# Substitutions in a nanobody against a Pseudomonadota transcriptional regulator

The target is a transcriptional regulator from Pseudomonadota, possibly a single domain of it.

Target sequence: MGIIKKETNVTPTFSEKPTPEEVKAARINAGLTQVQAAARFGYSLRNWQAKEDAGSNGRSLSIGEYELLLLMGNSHPTLVATHRVVTKLTNK

Starting nanobody, numbered sequentially along the chain: QVQLQESGGGLVQAGGSLRLSCAASGSILSISVMGWYRQAPGKEREFVATIFSNGNTYYADSVKGRFTISRDNAKNTVYLQMNSLKPEDTAVYYCAVRARVRGVPGPLQKYWGQGTQVTVSS

Predicted starting complex, target first:
Amino acid sequence: MGIIKKETNVTPTFSEKPTPEEVKAARINAGLTQVQAAARFGYSLRNWQAKEDAGSNGRSLSIGEYELLLLMGNSHPTLVATHRVVTKLTNK
Amino acid sequence: QVQLQESGGGLVQAGGSLRLSCAASGSILSISVMGWYRQAPGKEREFVATIFSNGNTYYADSVKGRFTISRDNAKNTVYLQMNSLKPEDTAVYYCAVRARVRGVPGPLQKYWGQGTQVTVSS
């Protein structure tokens, strides 16, 4: 039965992490402020700003995080994201 | 397997306009983003503009309001309309895309064009 195949290797969507300029462009495309993006991705504002900083203190956004940002902006090269339809919200 | 060909560069007087084109050829399965970059002599390559598959755009502050990026998805071509050109815009302009192509397994690769010279005289 081959309905579900096991993946032993998963290739990242992109060969390299985004540049700071690519991160900034993708955030704006997603309609997010830096404060909103930091909160959404679990970073402090300062740490998020470092991901958009081309200077010596810059840090890269990961490929997976860049993919999520592109999904939020409806610009991922091969995937779309939609909210799951629920009949009620549960907090537990 | 992907080749990017820029065109439309040249010599222009300050205040003039140029339109750059960059056509991507090859068996392209998907393109994530398309963009323009530039490199002046003795300087590092810098970002100019990007356009996403949904049509949204983003510009460097130095060109905002003067340059317009657009794309023709049917032709896999990106354009840069450059108006109100200044001597500071003098550079080699490169297009870049992140693309998946048939026969190239794995991640989308970043491809660069060979560049086109733009010279703005005062």
């Amino acid at each position: 039965m081959g309905i579900i195949k096991k993946e032993t290797n998963v290739t990242p969507t992109f060969s390299e992490k985004p540049t700071p300029e690519e991160v900034k462009a993708a955030r704006i495309n997603a309609g997010l402020t830096q404060v909103q993006a930091a909160a959404r991705f679990g970073y402090s504002l300062r740490n998020w700003q470092a991901k958009e900083d081309a200077g010596s203190n810059g840090r890269s956004l990961s490929i997976g995080e860049y993919e999520l940002l592109l999904l939020m902006g409806n610009s991922h090269p091969t995937l779309v994201a939609t909210h799951r339809v629920v009949t009620k919200l549960t907090n537990k | 397997q992907v080749q990017l060909q820029e065109s439309g560069g040249g010599l222009v007087q300050a205040g003039g306009s140029l339109r750059l084109s960059c056509a991507a050829s090859g068996s392209i399965l998907s393109i994530s983003v398309m963009g323009w970059y530039r490199q002046a002599p003795g300087k590092e390559r810098e970002f100019v503009a990007t356009i996403f598959s949904n049509g949204n755009t983003y510009y460097a502050d130095s060109v905002k309001g003067r340059f317009t990026i657009s794309r023709d998805n049917a032709k896999n071509t990106v354009y840069l309309q450059m108006n109100s050109l200044k001597p500071e815009d003098t550079a080699v302009y490169y297009c870049a895309v992140r693309a998946r192509v048939r026969g190239v397994p794995g991640p989308l690769q970043k491809y660069w064009g060979q560049g086109t010279q733009v010279t703005v005289s005062s």

All structures and binding effects here are predictions drawn from modelled interfaces, not measurements.

## Mutant 1: T50→N

Q: Should I worry that T50→N might wreck binding?

A: Yes, binding is predicted to worsen. Binder T50, in CDR2, only grazes target A25, yet with asparagine there the nanobody cannot be placed reliably on the target. So faint a contact does not explain the loss. The starting design remains the reference, meaning the best design so far, on which the next mutant is built.

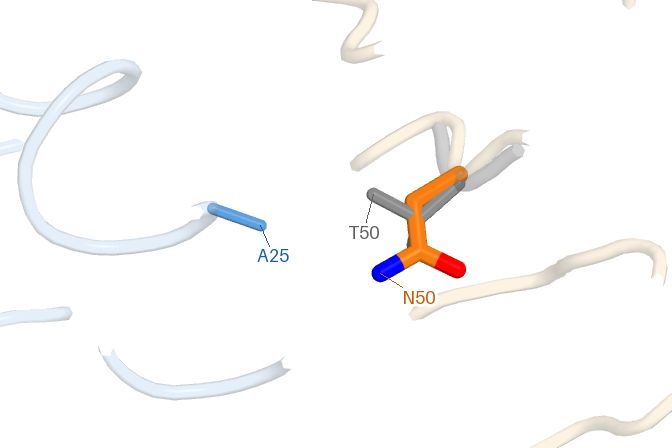
T50→N beside target A25, with the old side chain gray, the new one orange and the target blue. Only one of the repeated predictions is pictured each time, with dashes for its possible hydrogen bonds; the description keeps to bonds found in a majority of the models.

## Mutant 2: S53→T

Q: Does S53→T make the binder–target association less stable?

A: No, the modelled association becomes more stable. Binder S53, in CDR2, merely brushes target N74 and S75, whereas threonine hydrogen-bonds to the backbone of S75. Threonine keeps the hydroxyl and adds a methyl branch, which may hold that hydroxyl toward the target loop. T53 is carried forward.

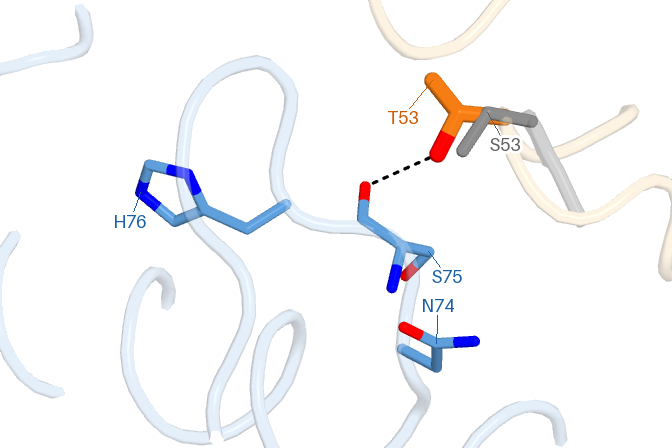
S53→T with target N74, S75 and H76.

## Mutant 3: R100→F

Q: True or false: R100→F would cost the binder some of its binding.

A: False; it is predicted to gain binding. The CDR3 arginine hardly reaches target T13, while phenylalanine lies against target H76, P77 and T78. Histidine and proline rings make good partners for an aromatic face, which probably helps. Elsewhere, binder S30, S32 and V33 gain contacts with target P77, S75 and L70, respectively, and binder R98 and P107 let go of target F14. F100 joins the reference.

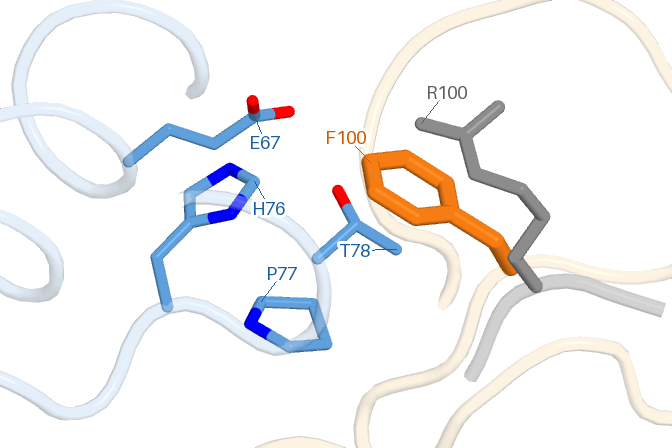
R100→F with target E67, H76, P77 and T78, the old binder overlaid on the new pose.

## Mutant 4: L29→R + V33→T + K110→R

Q: Does L29→R + V33→T + K110→R cost us anything in binding?

A: No, predicted binding improves. In CDR3, binder K110 forms a salt bridge with target E22 and only rests against E16; arginine, with its broader charged group, pairs with both acids. In CDR1, position 29 has no lasting target contact before or after, and T33 only skims target Y66 and L70, where valine sat against L70.

The added salt bridge is a plausible cause, but the substitutions arrive together, so none can take the credit. All three are kept.

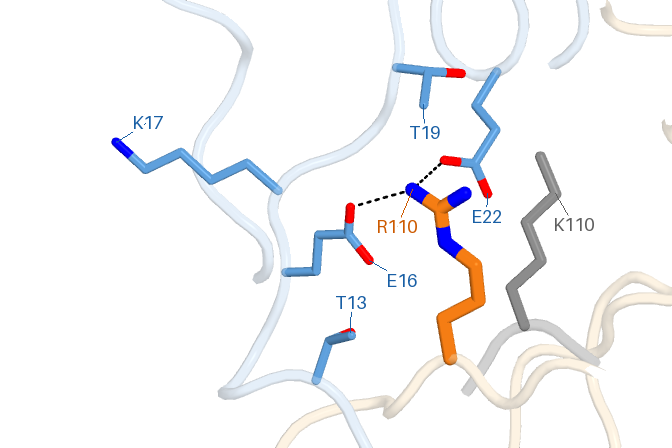
K110→R with target T13, E16, K17, T19 and E22.

## Mutant 5: G106→R

Q: Is there any binding benefit from G106→R?

A: Yes, a predicted benefit. Glycine at this CDR3 position makes no steady contact, whereas arginine stretches along target P12, T13 and F14. No salt bridge appears, so its reach may matter more than its charge. Next door, the backbone of binder P107 gains a hydrogen bond to target S15. R106 enters the reference.

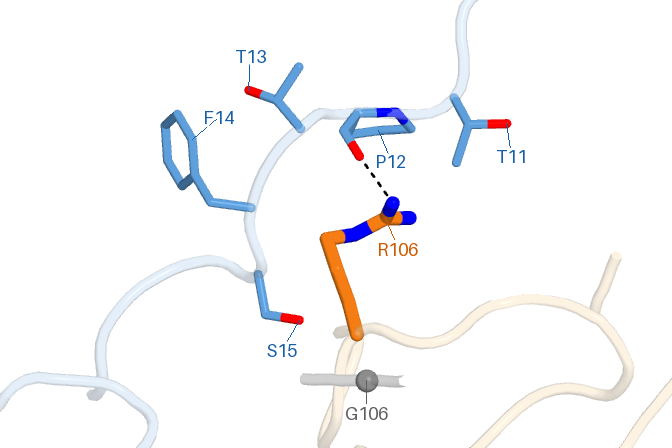
G106→R beside target residues T11 through S15.

## Mutant 6: N54→S + N56→A + P107→R

Q: I'm worried N54→S + N56→A + P107→R might wreck binding. Should I be?

A: Yes, binding is predicted to worsen greatly. In the reference, CDR2 residues N54 and N56 hydrogen-bond to target N29, and N54 also bonds to the target backbone at G73 and N74. Binder P107 touches target I63 and bonds through its backbone to S15.

The mutant yields no trustworthy pose. Shortening the asparagines may break their polar network, and losing proline may loosen CDR3, but these effects cannot be separated. None of the substitutions is kept.

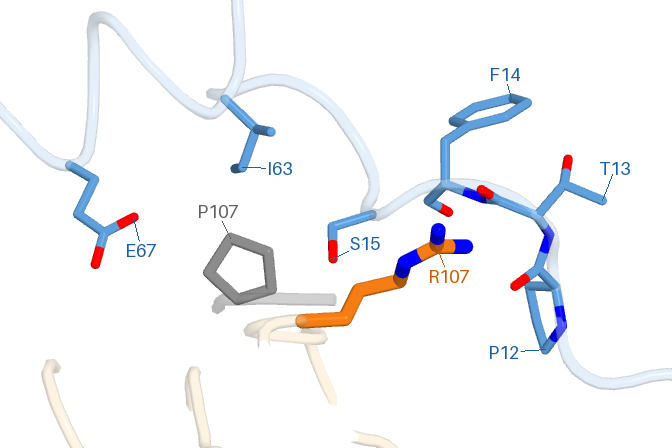
P107→R overlaid on the earlier pose, with target P12 through S15, I63 and E67.

## Mutant 7: S30→W

Q: Does S30→W make the association less stable?

A: Yes, it is predicted to be far less stable. Binder S30, in CDR1, sits against target P77. Tryptophan hydrogen-bonds to that proline's backbone, but the nanobody shifts: binder T53 loses its packing against target S75 and P77, and binder R98 its bond to the backbone of target E16. The large ring seems to win its contact at the expense of others. S30 stays.

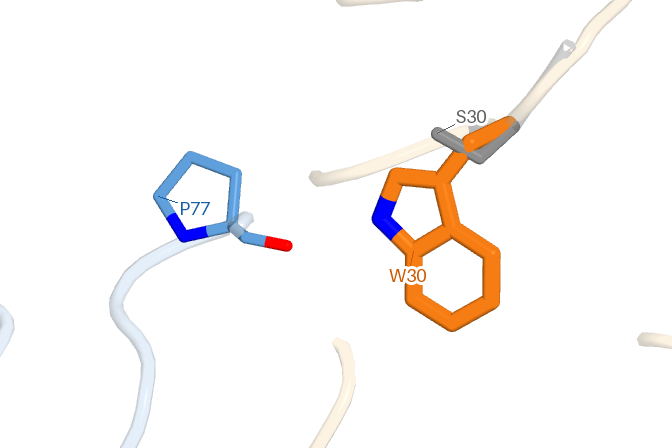
S30→W with target P77, the old binder overlaid on the new pose.

## Mutant 8: R106→S

Q: True or false: R106→S would cost the binder some binding.

A: True, binding is lost in the prediction. Serine gives up arginine's contacts with target P12, T13 and F14, and the backbone bond from binder P107 to target S15 goes too. Neither glycine nor serine engages this loop, which supports the idea that the position needs a long side chain. The reference keeps R106.

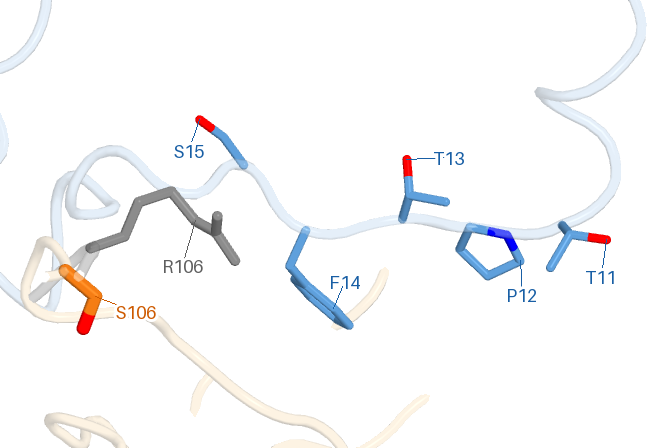
R106→S beside target residues T11 through S15.

## Mutant 9: F100→S

Q: Does F100→S cost us anything in binding?

A: Yes, a great deal of predicted binding is lost. In the reference, binder F100 nestles against target E67, H76 and P77. Serine finds no lasting partner, the pose moves, and binder S30 and T53 lose their packing against target P77. Since both arginine and serine fare worse here, the ring probably helps seat the nanobody on this patch. F100 is retained.

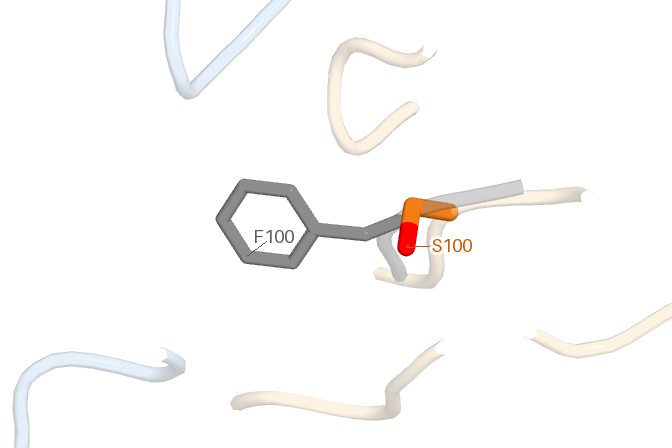
F100→S, the old binder overlaid on the new pose, with no target residue near enough to draw.

## Mutant 10: L108→S

Q: Any binding benefit from L108→S?

A: None; it is a large predicted liability. In the reference, L108 of CDR3 fits against target I63, Y66, E67 and L70, along one face of a helix. Serine instead hydrogen-bonds to the backbone of target T13, in a shifted pose. Those polar contacts apparently cannot replace leucine's cover of a mostly hydrophobic surface. L108 stays.

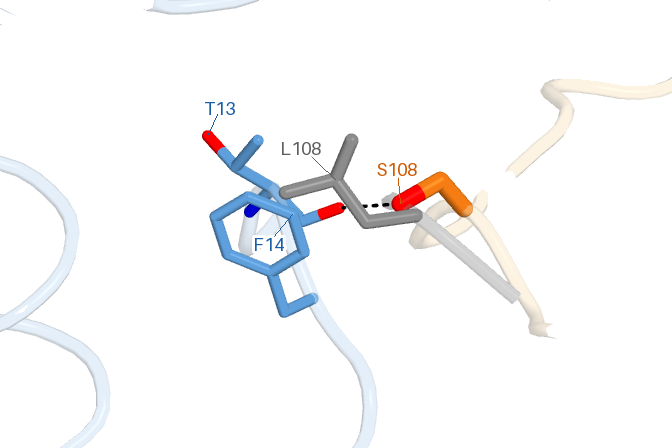
L108→S with target T13 and F14, the old binder overlaid on the new pose.

## Mutant 11: R98→L

Q: Should I worry that R98→L might wreck binding?

A: Yes, binding is expected to be much weaker. Binder R98, in CDR3, forms a salt bridge with target E22, hydrogen-bonds to the backbone of E16 and K17, and leans on Y66. With leucine, no dependable pose emerges. Its side chain has neither charge nor hydrogen-bond donors, a likely reason for the loss. The reference is unchanged.

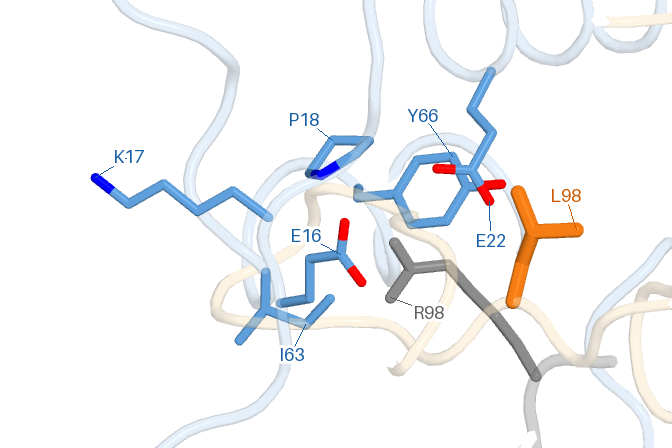
R98→L overlaid on the earlier pose, with target E16, K17, E22 and Y66 among its neighbors.

## Mutant 12: T53→Q

Q: Does T53→Q make the association less stable?

A: Yes, the computed association is far less stable. Binder T53 bonds to the backbone of target S75 and fits against S75 and P77; glutamine only grazes S75, H76 and P77. Binder N54 also loses its bond to the backbone of target N74. Serine and glutamine are both polar, so threonine's advantage seems to lie in its short, branched shape. T53 remains.

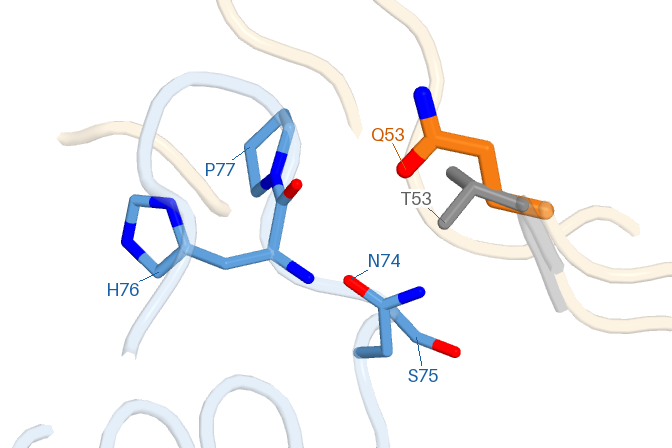
T53→Q with target N74, S75, H76 and P77.

## Mutant 13: F52→Y

Q: True or false: F52→Y would cost the binder some binding.

A: True, and the predicted loss is large. Binder F52, in CDR2, sits among target A25, A26, N29, L70 and S75. Tyrosine keeps only N29 and S75, the pose changes, and binder T53 loses its hydrogen bond to target S75. This snug, largely nonpolar site probably has no room or no partner for the extra hydroxyl. F52 is kept.

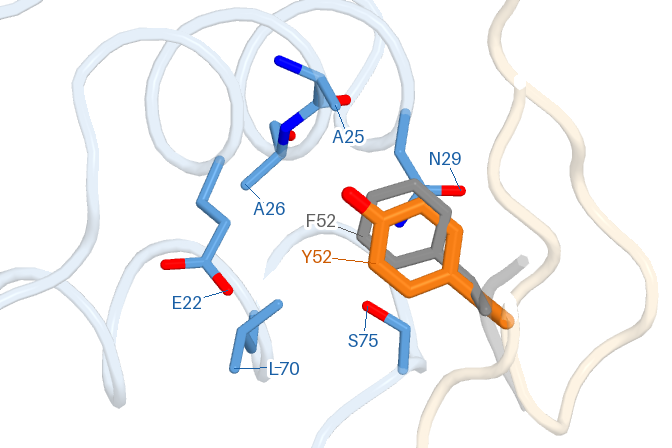
F52→Y with target E22, A25, A26, N29, L70 and S75.

## Mutant 14: I31→W

Q: Does I31→W cost us anything in binding?

A: Yes, predicted binding falls sharply. Either side chain at this CDR1 position just brushes target P77, so the local contacts do not explain the result. The nanobody does move, and its T53 and N54 lose their bonds to the target backbone at S75 and N74, suggesting an indirect effect of the added bulk. I31 stays.

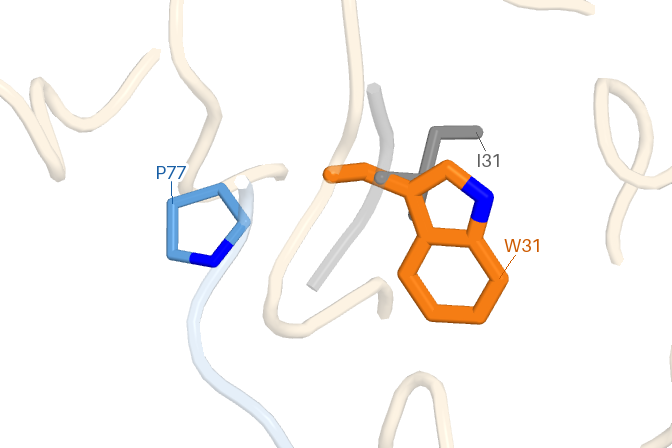
I31→W beside target P77.

## Mutant 15: R98→M

Q: Is there any binding benefit from R98→M?

A: None; it is modelled as a serious liability. Methionine touches target F14 in an altered pose, giving up arginine's salt bridge to E22, its bonds to the backbone of E16 and K17, and its contact with Y66. A long, flexible side chain appears insufficient without the charged, hydrogen-bonding tip. The reference keeps R98.

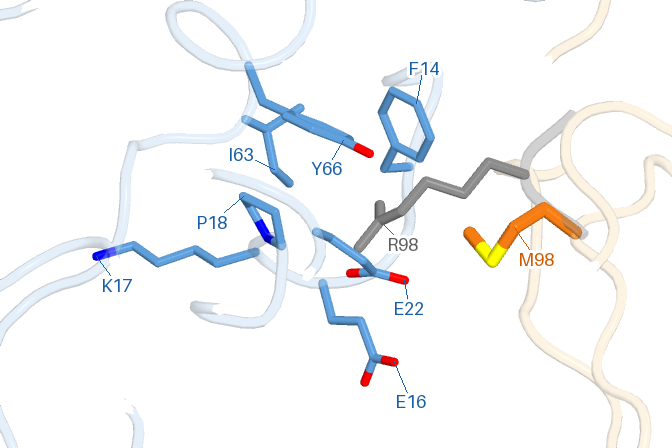
R98→M with target F14, E16, K17, P18, E22, I63 and Y66.

## Mutant 16: L108→K

Q: I'm worried L108→K might wreck binding. Should I be?

A: Yes, binding is predicted to worsen greatly. Lysine leaves leucine's site on target I63, Y66, E67 and L70 and scarcely reaches E16 as the pose shifts. It forms no salt bridge with E67. As with serine, the likely problem is a polar group where the helix favors a hydrophobic one. L108 is retained.

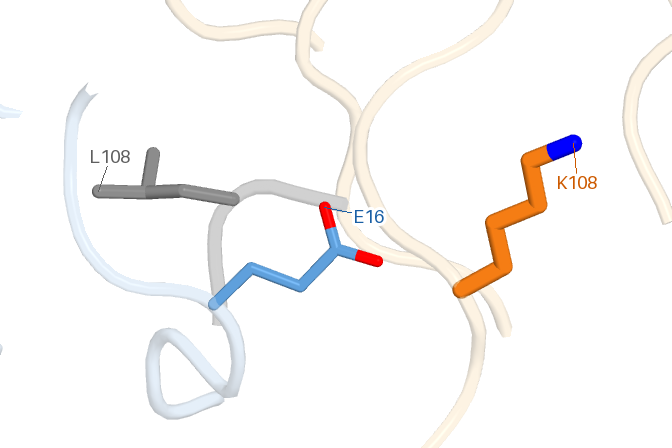
L108→K with target E16, the old binder overlaid on the new pose.

## Mutant 17: R98→P

Q: Does R98→P make the association less stable?

A: Yes, it is predicted to be far less stable. The mutant cannot be positioned with confidence. Like leucine and methionine, proline cannot reproduce arginine's polar links to target E16, K17 and E22, and it may also distort the base of CDR3. R98 stays.

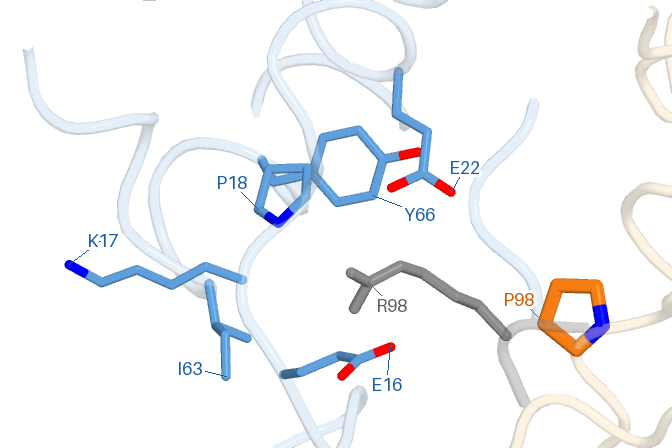
R98→P with target E16, K17, P18, E22, I63 and Y66.

## What this target wants from a binder

The best design is mutant 5, which carries L29→R + V33→T + S53→T + R100→F + G106→R + K110→R. It is predicted to bind far better than the starting nanobody, and its interface is modelled with confidence.

Final sequence: QVQLQESGGGLVQAGGSLRLSCAASGSIRSISTMGWYRQAPGKEREFVATIFTNGNTYYADSVKGRFTISRDNAKNTVYLQMNSLKPEDTAVYYCAVRAFVRGVPRPLQRYWGQGTQVTVSS

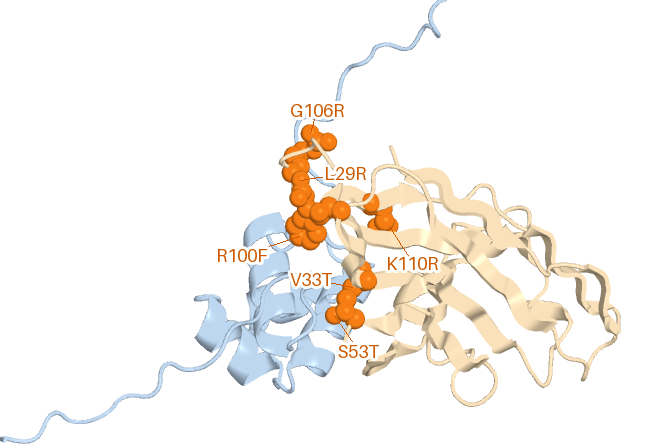
The final complex, with the target pale blue, the binder pale orange and the side chains that differ from the start as orange spheres.

In CDR3, the predictions favor arginine at 98, reaching target E22 and the backbone of E16 and K17, with binder R110 also pairing with E22. They favor an aromatic ring at 100 against target E67, H76 and P77, a long side chain at 106 along target P12 to F14, and hydrophobic leucine at 108 on the target helix from I63 to L70.

In CDR2, they favor phenylalanine at 52, between target A25, A26 and L70, and compact threonine at 53, bonded to the backbone of target S75. Binder N54 and N56 hydrogen-bond to target N29 and look worth keeping, though neither is tested alone. Binder F47, Y58 and Q109 also contact the target but are never varied.

The predictions argue against nonpolar replacements at binder position 98, serine at 100 or 106, and polar or charged residues at 108. They also disfavor asparagine at 50, tyrosine at 52, glutamine at 53 and tryptophan at 30 or 31. A new hydrogen bond is no assurance of better predicted binding when the nanobody shifts and gives up the packing it already has.